Interviewer: The target is an ACT domain-containing protein from Erythrobacteraceae: MIELVNFRVTAHSSSGLLCKILGLFAQLGLPAPILQVSLVGVSMRIELSLANFGDARAQIVARKISGFVGVESVTVI

The starting nanobody, numbered sequentially along its chain, is: QVQLVESGGGLVQSGDSLRLSCTASGRILSRSIVGWYRQAPGKRRELVADIYPGGTIEYADSVKGRFTISRDNTKDTVYLQMNSLKPEDTAVYYCNAFDVRSGESYWGKGTQVTVSS

A model of the two together, with the target as the first chain:
Amino acid sequence: MIELVNFRVTAHSSSGLLCKILGLFAQLGLPAPILQVSLVGVSMRIELSLANFGDARAQIVARKISGFVGVESVTVI
Amino acid sequence: QVQLVESGGGLVQSGDSLRLSCTASGRILSRSIVGWYRQAPGKRRELVADIYPGGTIEYADSVKGRFTISRDNTKDTVYLQMNSLKPEDTAVYYCNAFDVRSGESYWGKGTQVTVSS
């Protein structure tokens, strides 16, 4: 049974920002996550799930996501 | 079955250098997140250094500037160069590989590093 990690991102609604977030995963060489994107007011909520590659590593990735301009919050679940 | 083998540990004096190696039997390291963890007696295992398949490298603050992780994909080997060793670096060092294609995580048995003052 493969354990999953989920990144819950709230960000300004922007196709470009979504591409930057997905591009981070590609840059790191991580697999394509399960992706859900929905609108919440003027923001977007992004759920990204993939096989859990390590709790310490997930926190580092969350910090990198939060560093993009337009990202409001990142939660690791 | 994939196996990770660490080597290069030993007893050294403060200020010395050591180089650890981690080799995989299954040629998986080039597509893995490969990390060095360490565990001192009575302490939790901590991540020391990581190298991602894309080449990004991360270090724990306690080792930045002293330790260097590198990967030789032609040998399916990951190295940890440890310079300016301190007694606080004394621990069992473990190699971990998370294979991003399979989703499988692999651990070595560890190699002891002991730094005397």

Designer: All structures and binding outcomes here are computed predictions, not measurements.

Interviewer: The first trial is Asn96→Glu in the binder's CDR3, where asparagine hydrogen-bonds to target Arg57. Does this raise, lower or preserve binding?

Designer: It lowers predicted binding sharply, and no reliable bound arrangement emerges. An acid beside arginine looks attractive, but the longer, charged side chain may not fit where the small amide does.

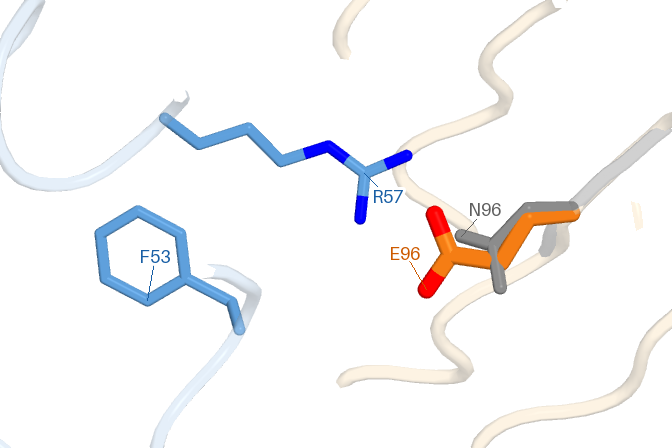
Asn96→Glu overlaid on the earlier pose near target Phe53 and Arg57, with the old side chain gray, the new one orange and target residues blue. In every panel, a dashed line is a polar contact in that particular model; the text counts only contacts that most of the models share.

Interviewer: In CDR2, Thr56 rests against target Leu28. Does the Thr56→Pro variant lose affinity?

Designer: Yes, much of the predicted affinity is lost, and the binder's placement becomes uncertain. Proline restricts the backbone and removes its amide hydrogen, which could distort this loop.

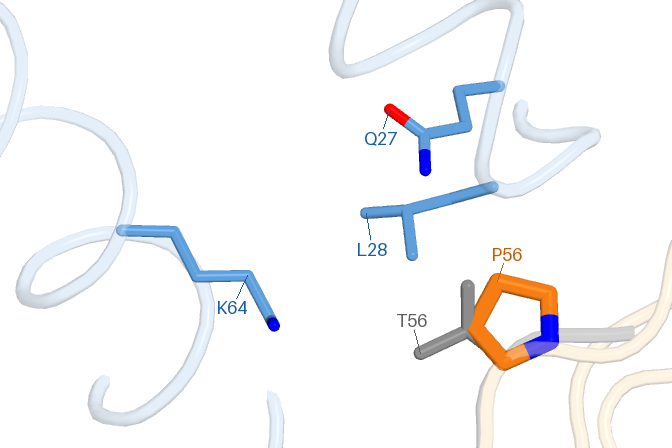
Thr56→Pro overlaid on the earlier pose, beside target Gln27, Leu28 and Lys64.

Interviewer: Pro53, also in CDR2, lies against target Gly29. Is Pro53→Met likely to reinforce the interaction?

Designer: No, it is predicted to undermine it badly. The binder docks differently, with Met53 touching target Gln59 and hydrogen-bonding to it through its own backbone. Perhaps the original arrangement cannot accommodate so long a side chain.

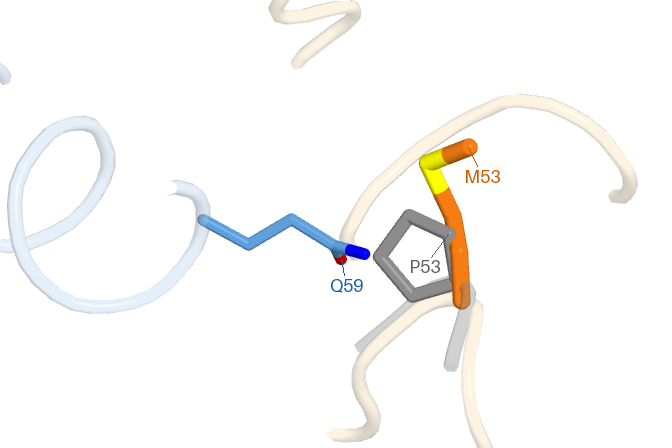
Pro53→Met near target Gln59, with the old binder overlaid on the new pose.

Interviewer: Ile33 in CDR1 contacts target Leu30, Phe53 and Arg57. Suppose Ile33→Asp is introduced. What happens?

Designer: Modelled binding weakens greatly, with no dependable docking. Aspartate could pair with arginine, but burying a charge beside leucine and phenylalanine probably costs more than that returns.

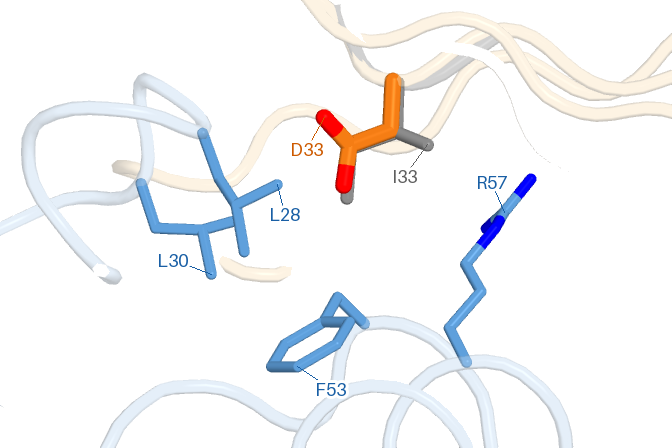
Ile33→Asp overlaid on the earlier pose, among target Leu28, Leu30, Phe53 and Arg57.

Interviewer: Tyr52 in CDR2 leans on target Leu28. Can Tyr52→Val out-bind the incumbent, which is still the starting design?

Designer: No, it falls far short in the prediction and finds no convincing placement. Valine is hydrophobic, but probably too short to replace the ring against that leucine.

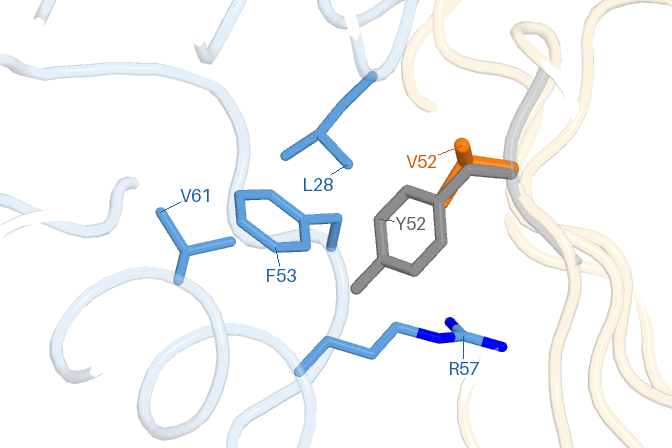
Tyr52→Val overlaid on the earlier pose, with target Leu28, Phe53, Arg57 and Val61.

Interviewer: Next come Val34→Thr and Gly35→Ser in CDR1, with Val100→Ile and Gly103→Phe in CDR3. The old CDR1 residues graze target Arg57, Val100 contacts target Pro31, and Gly103 brushes target Ala51. Is binding raised, lowered or preserved?

Designer: Computed binding is lowered severely, and the complex is too uncertain to read contacts from. Added bulk at the glycines may crowd the interface, but no single replacement can be blamed.

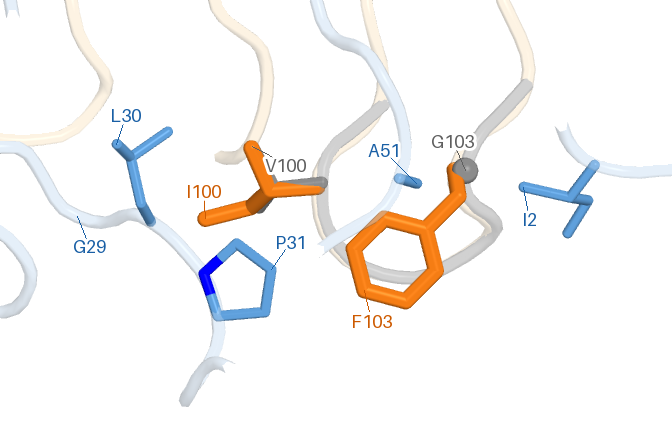
Gly103→Phe and Val100→Ile overlaid on the earlier pose, near target Pro31 and Ala51.

Interviewer: Now Gly35→Gln, Tyr52→Val, Glu58→Val and Asn96→Tyr come together. Gly35 skims target Arg57, Asn96 hydrogen-bonds to it, and Tyr52 meets target Leu28. Glu58 in CDR2 touches target Ile60 and forms a salt bridge with target Lys64. Is affinity lost?

Designer: Yes, a large loss is predicted, without a credible docking. Tyr52→Val is already damaging alone, and removing the salt bridge or crowding target Arg57 may add to that.

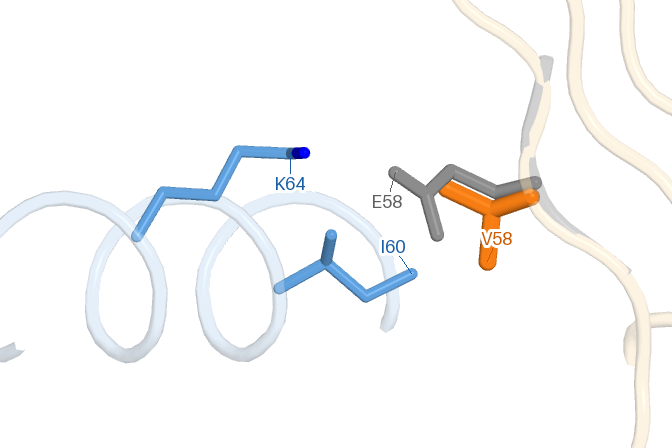
Glu58→Val overlaid on the earlier pose, beside target Ile60 and Lys64.

Interviewer: Consider Ile33→Val, Tyr52→Phe, Phe98→Tyr and Ser102→Thr. Ile33 touches target Leu30, Phe53 and Arg57, and Tyr52 touches target Leu28. In CDR3, Phe98 covers target Ala51, Asn52 and Phe53, while Ser102 hardly reaches target Ile2. Is the interaction likely to be reinforced?

Designer: Yes, it is predicted to be, and this becomes the incumbent. Val33 keeps only target Arg57, while Phe52 spreads across target Leu28, Leu30 and Ile60. Tyr98 contacts target Pro31, Asn52 and Phe53 and hydrogen-bonds to the backbone of target Ala51. Thr102 makes no lasting contact, and the Gly103 backbone gains a hydrogen bond to target Asn52. Better nonpolar coverage and the new bonds plausibly help, though the credit belongs to the set.

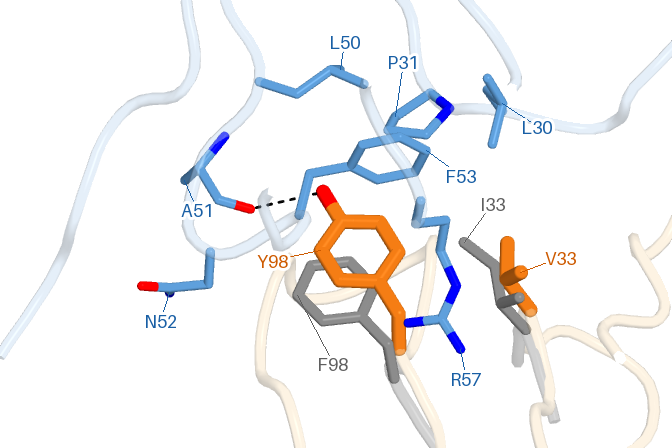
Phe98→Tyr and Ile33→Val with target Leu30, Pro31, Ala51, Asn52, Phe53 and Arg57.

Interviewer: Gly54 in CDR2 shares a backbone-to-backbone hydrogen bond with target Leu28. Suppose the new incumbent receives Gly54→Arg. What happens?

Designer: Predicted binding improves, and the replacement is carried forward. Arg54 lies along target Gln27, Leu28 and Gly29 and hydrogen-bonds to the backbone of that glutamine. Its reach and positive charge probably suit this helix end, where carbonyls tend to be exposed.

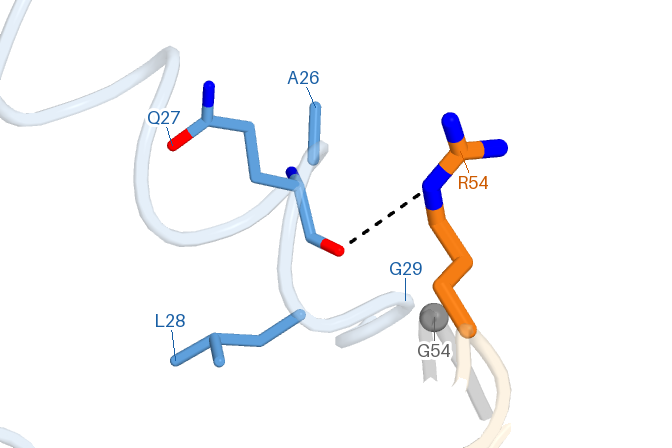
Gly54→Arg beside target Ala26, Gln27, Leu28 and Gly29.

Interviewer: Tyr98 touches target Pro31, Asn52 and Phe53 and bonds to the target Ala51 backbone. Can Tyr98→Leu out-bind the incumbent?

Designer: No, its computed binding falls far short. Leu98 retains target Asn52 and Phe53 but loses the proline contact and the hydrogen bond, suggesting that hydrophobicity cannot substitute for tyrosine's ring and hydroxyl.

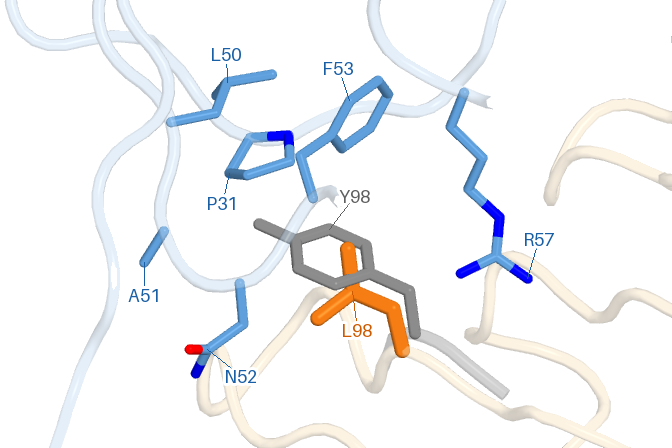
Tyr98→Leu with target Pro31, Ala51, Asn52 and Phe53.

Interviewer: Back at Pro53, against target Gly29, does Pro53→Val raise, lower or preserve binding?

Designer: It roughly preserves predicted binding, so the incumbent keeps proline. Val53 only skims target Leu28 and Gly29, while Phe52 gains contact with target Val61. A compact residue seems tolerable here, unlike methionine in the starting design.

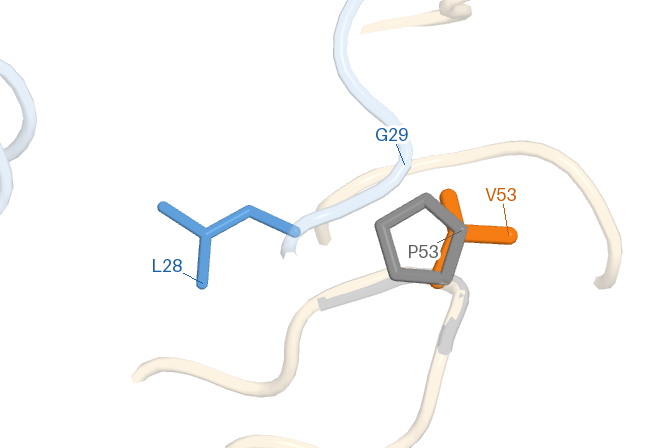
Pro53→Val beside target Leu28 and Gly29.

Interviewer: Take Val33→Tyr, Phe52→Ile, Pro53→Val and Ser105→Leu. Val33 meets target Arg57, Phe52 covers target Leu28, Leu30 and Ile60, Pro53 meets target Gly29, and Ser105 in CDR3 grazes target Asn52. Does this variant lose affinity?

Designer: Yes, expected affinity drops steeply, and no trustworthy complex forms. Since Pro53→Val is tolerated alone, crowding by Tyr33 or loss of the Phe52 ring seems a likelier cause.

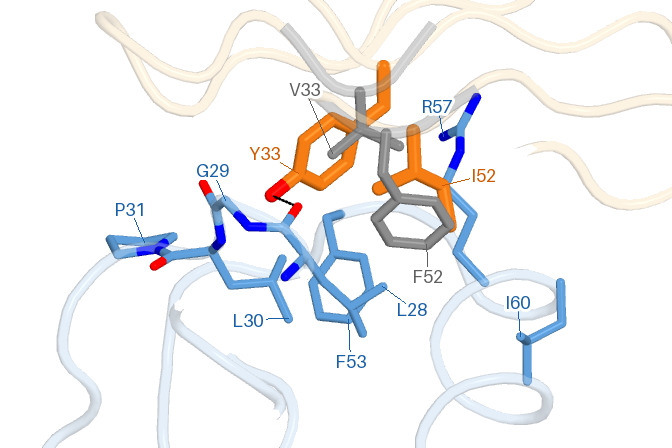
Val33→Tyr and Phe52→Ile with target Leu28, Leu30, Phe53, Arg57 and Ile60.

Interviewer: Gly35 makes only glancing contact with target Arg57. Is Gly35→Arg likely to reinforce the interaction?

Designer: No, the modelled interaction is heavily undermined, leaving the placement unresolved. A bulky cation beside the target's arginine may both clash and repel. The serine and glutamine combinations also fare poorly, consistent with little room here.

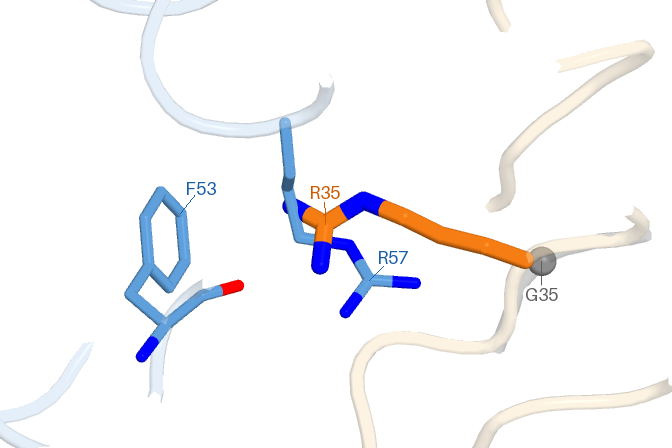
Gly35→Arg overlaid on the earlier pose, near target Phe53 and Arg57.

Interviewer: Suppose Asp50→Asn, Pro53→Ala, Tyr98→His and Glu104→Gln are combined. Asp50 in CDR2 forms a salt bridge with target Arg57 and touches target Ile60, and Pro53 meets target Gly29. Tyr98 spans target Pro31 and Ala51 through Phe53, while Glu104 in CDR3 brushes target Asn52. What happens?

Designer: Binding is predicted to weaken greatly. Asn50 still touches target Arg57, but with a hydrogen bond replacing the salt bridge. Ala53 keeps target Gly29 and adds a backbone bond to target Leu28. His98 contacts target Asn52 and Phe53, bonding to the former's backbone, and Gln104 has no stable partner. Losing the charge pair and tyrosine's reach probably outweighs the new bonds.

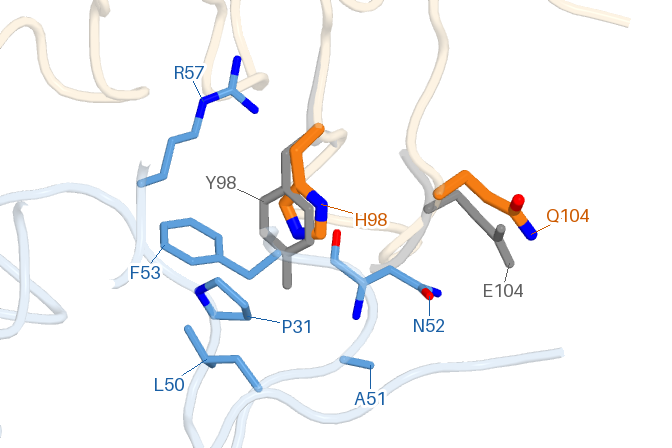
Tyr98→His and Glu104→Gln near target Pro31, Ala51, Asn52 and Phe53.

Interviewer: Another trial joins Phe52→Tyr, Arg54→Tyr, Tyr98→Val and Ser105→Asn. Phe52 covers target Leu28, Leu30 and Ile60, and Arg54 follows target Gln27 through Gly29. Tyr98 spans target Pro31 and Ala51 through Phe53, and Ser105 grazes target Asn52. Can this out-bind the incumbent?

Designer: No, it is predicted to fall far short. Tyr52 contacts target Leu28, Leu30 and Phe53, Tyr54 loses target Gln27, Val98 keeps only target Phe53, and Asn105 holds nothing consistently. The hydrogen bonds from binder positions 54, 98 and 103 vanish, which may explain the drop.

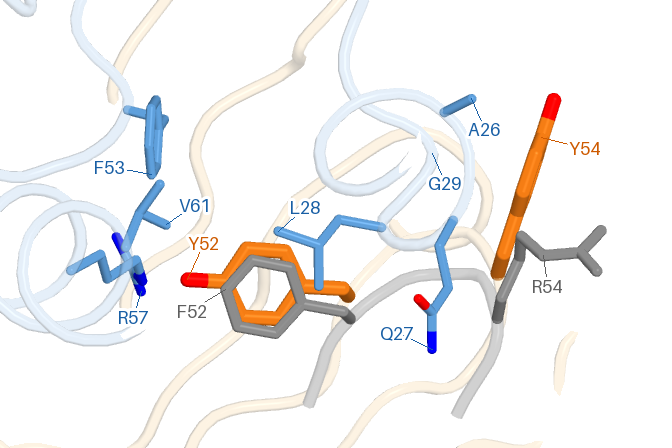
Phe52→Tyr and Arg54→Tyr with target Gln27, Leu28, Gly29 and Phe53.

Interviewer: What about Pro53→Gln, Arg54→His, Val100→Ala and Ser105→Gln? On the target, the old residues respectively touch Gly29, Gln27 through Gly29, Pro31 and, faintly, Asn52. Is binding raised, lowered or preserved?

Designer: Predicted binding is lowered. Gln53 keeps target Gly29, and Gln105 hydrogen-bonds to the backbones of target Asn52 and Phe53, but His54 and Ala100 make only marginal contact. Those shorter side chains probably give up more than the new bonds supply.

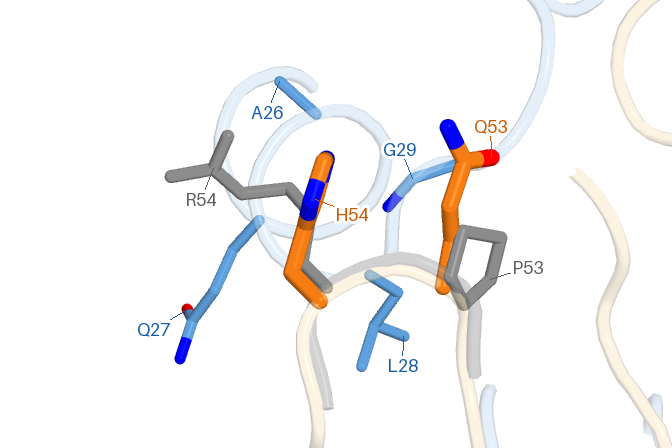
Arg54→His and Pro53→Gln beside target Ala26, Gln27, Leu28 and Gly29.

Interviewer: Gly103 hydrogen-bonds through its backbone to target Asn52. Does the Gly103→Gln variant lose affinity?

Designer: No, it gains predicted affinity and becomes the incumbent. Gln103 keeps that bond, settles against target Pro31 and Ala51, and hydrogen-bonds to the alanine's backbone. Its flexible, polar side chain appears to fill space that glycine leaves empty.

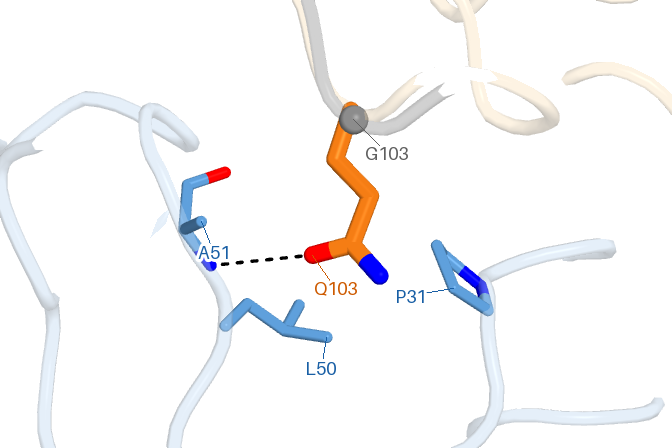
Gly103→Gln with target Pro31, Leu50 and Ala51.

Interviewer: Now take Phe52→Asp, Pro53→Gln, Asn96→Trp and Gln103→Phe. Phe52 covers target Leu28, Leu30 and Ile60, Pro53 meets target Gly29, Asn96 bonds to target Arg57, and Gln103 engages target Pro31, Ala51 and Asn52. Is the interaction likely to be reinforced?

Designer: No, it is severely undermined in the prediction, with no clear way of docking. A charge on the nonpolar patch and bulky rings replacing hydrogen-bonding amides are all plausible causes, which this trial cannot separate.

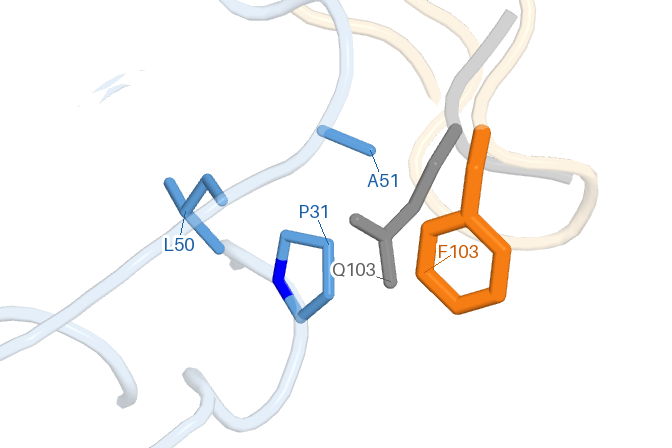
Gln103→Phe overlaid on the earlier pose, near target Pro31, Leu50 and Ala51.

Interviewer: Which design is best overall?

Designer: The one carrying Ile33→Val, Tyr52→Phe, Gly54→Arg, Phe98→Tyr, Ser102→Thr and Gly103→Gln. Its interface is modelled with confidence, and its predicted binding is far better than the starting design's.

Its sequence is: QVQLVESGGGLVQSGDSLRLSCTASGRILSRSVVGWYRQAPGKRRELVADIFPRGTIEYADSVKGRFTISRDNTKDTVYLQMNSLKPEDTAVYYCNAYDVRTQESYWGKGTQVTVSS

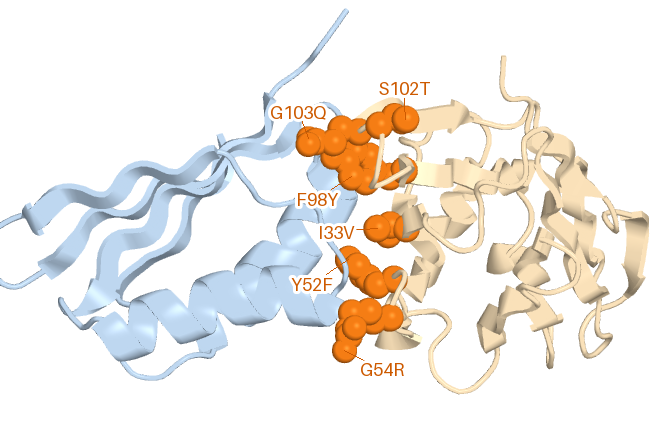
The whole final complex, with the target pale blue, the binder pale orange and side chains that differ from the start as orange spheres.

Interviewer: What does this target want from a binder?

Designer: The predictions favor an aromatic ring at binder position 52 over target Leu28, Leu30 and Ile60, and tyrosine at 98 against target Pro31, Asn52 and Phe53. They also favor side chains that lie along the target while hydrogen-bonding to its backbone, as Arg54, Tyr98 and Gln103 do.

Around target Arg57, the favored binder has nonpolar Val33, tiny Gly35, acidic Asp50 and neutral Asn96, while Glu58 pairs with target Lys64, though neither acid is tested alone. Framework Leu47, along with Thr56 and Val100, adds further packing.

The predictions argue against charge at binder positions 33 and 96, bulk at 35, methionine in place of a compact residue at 53, proline at 56, and aliphatic replacements for the rings at 52 and 98.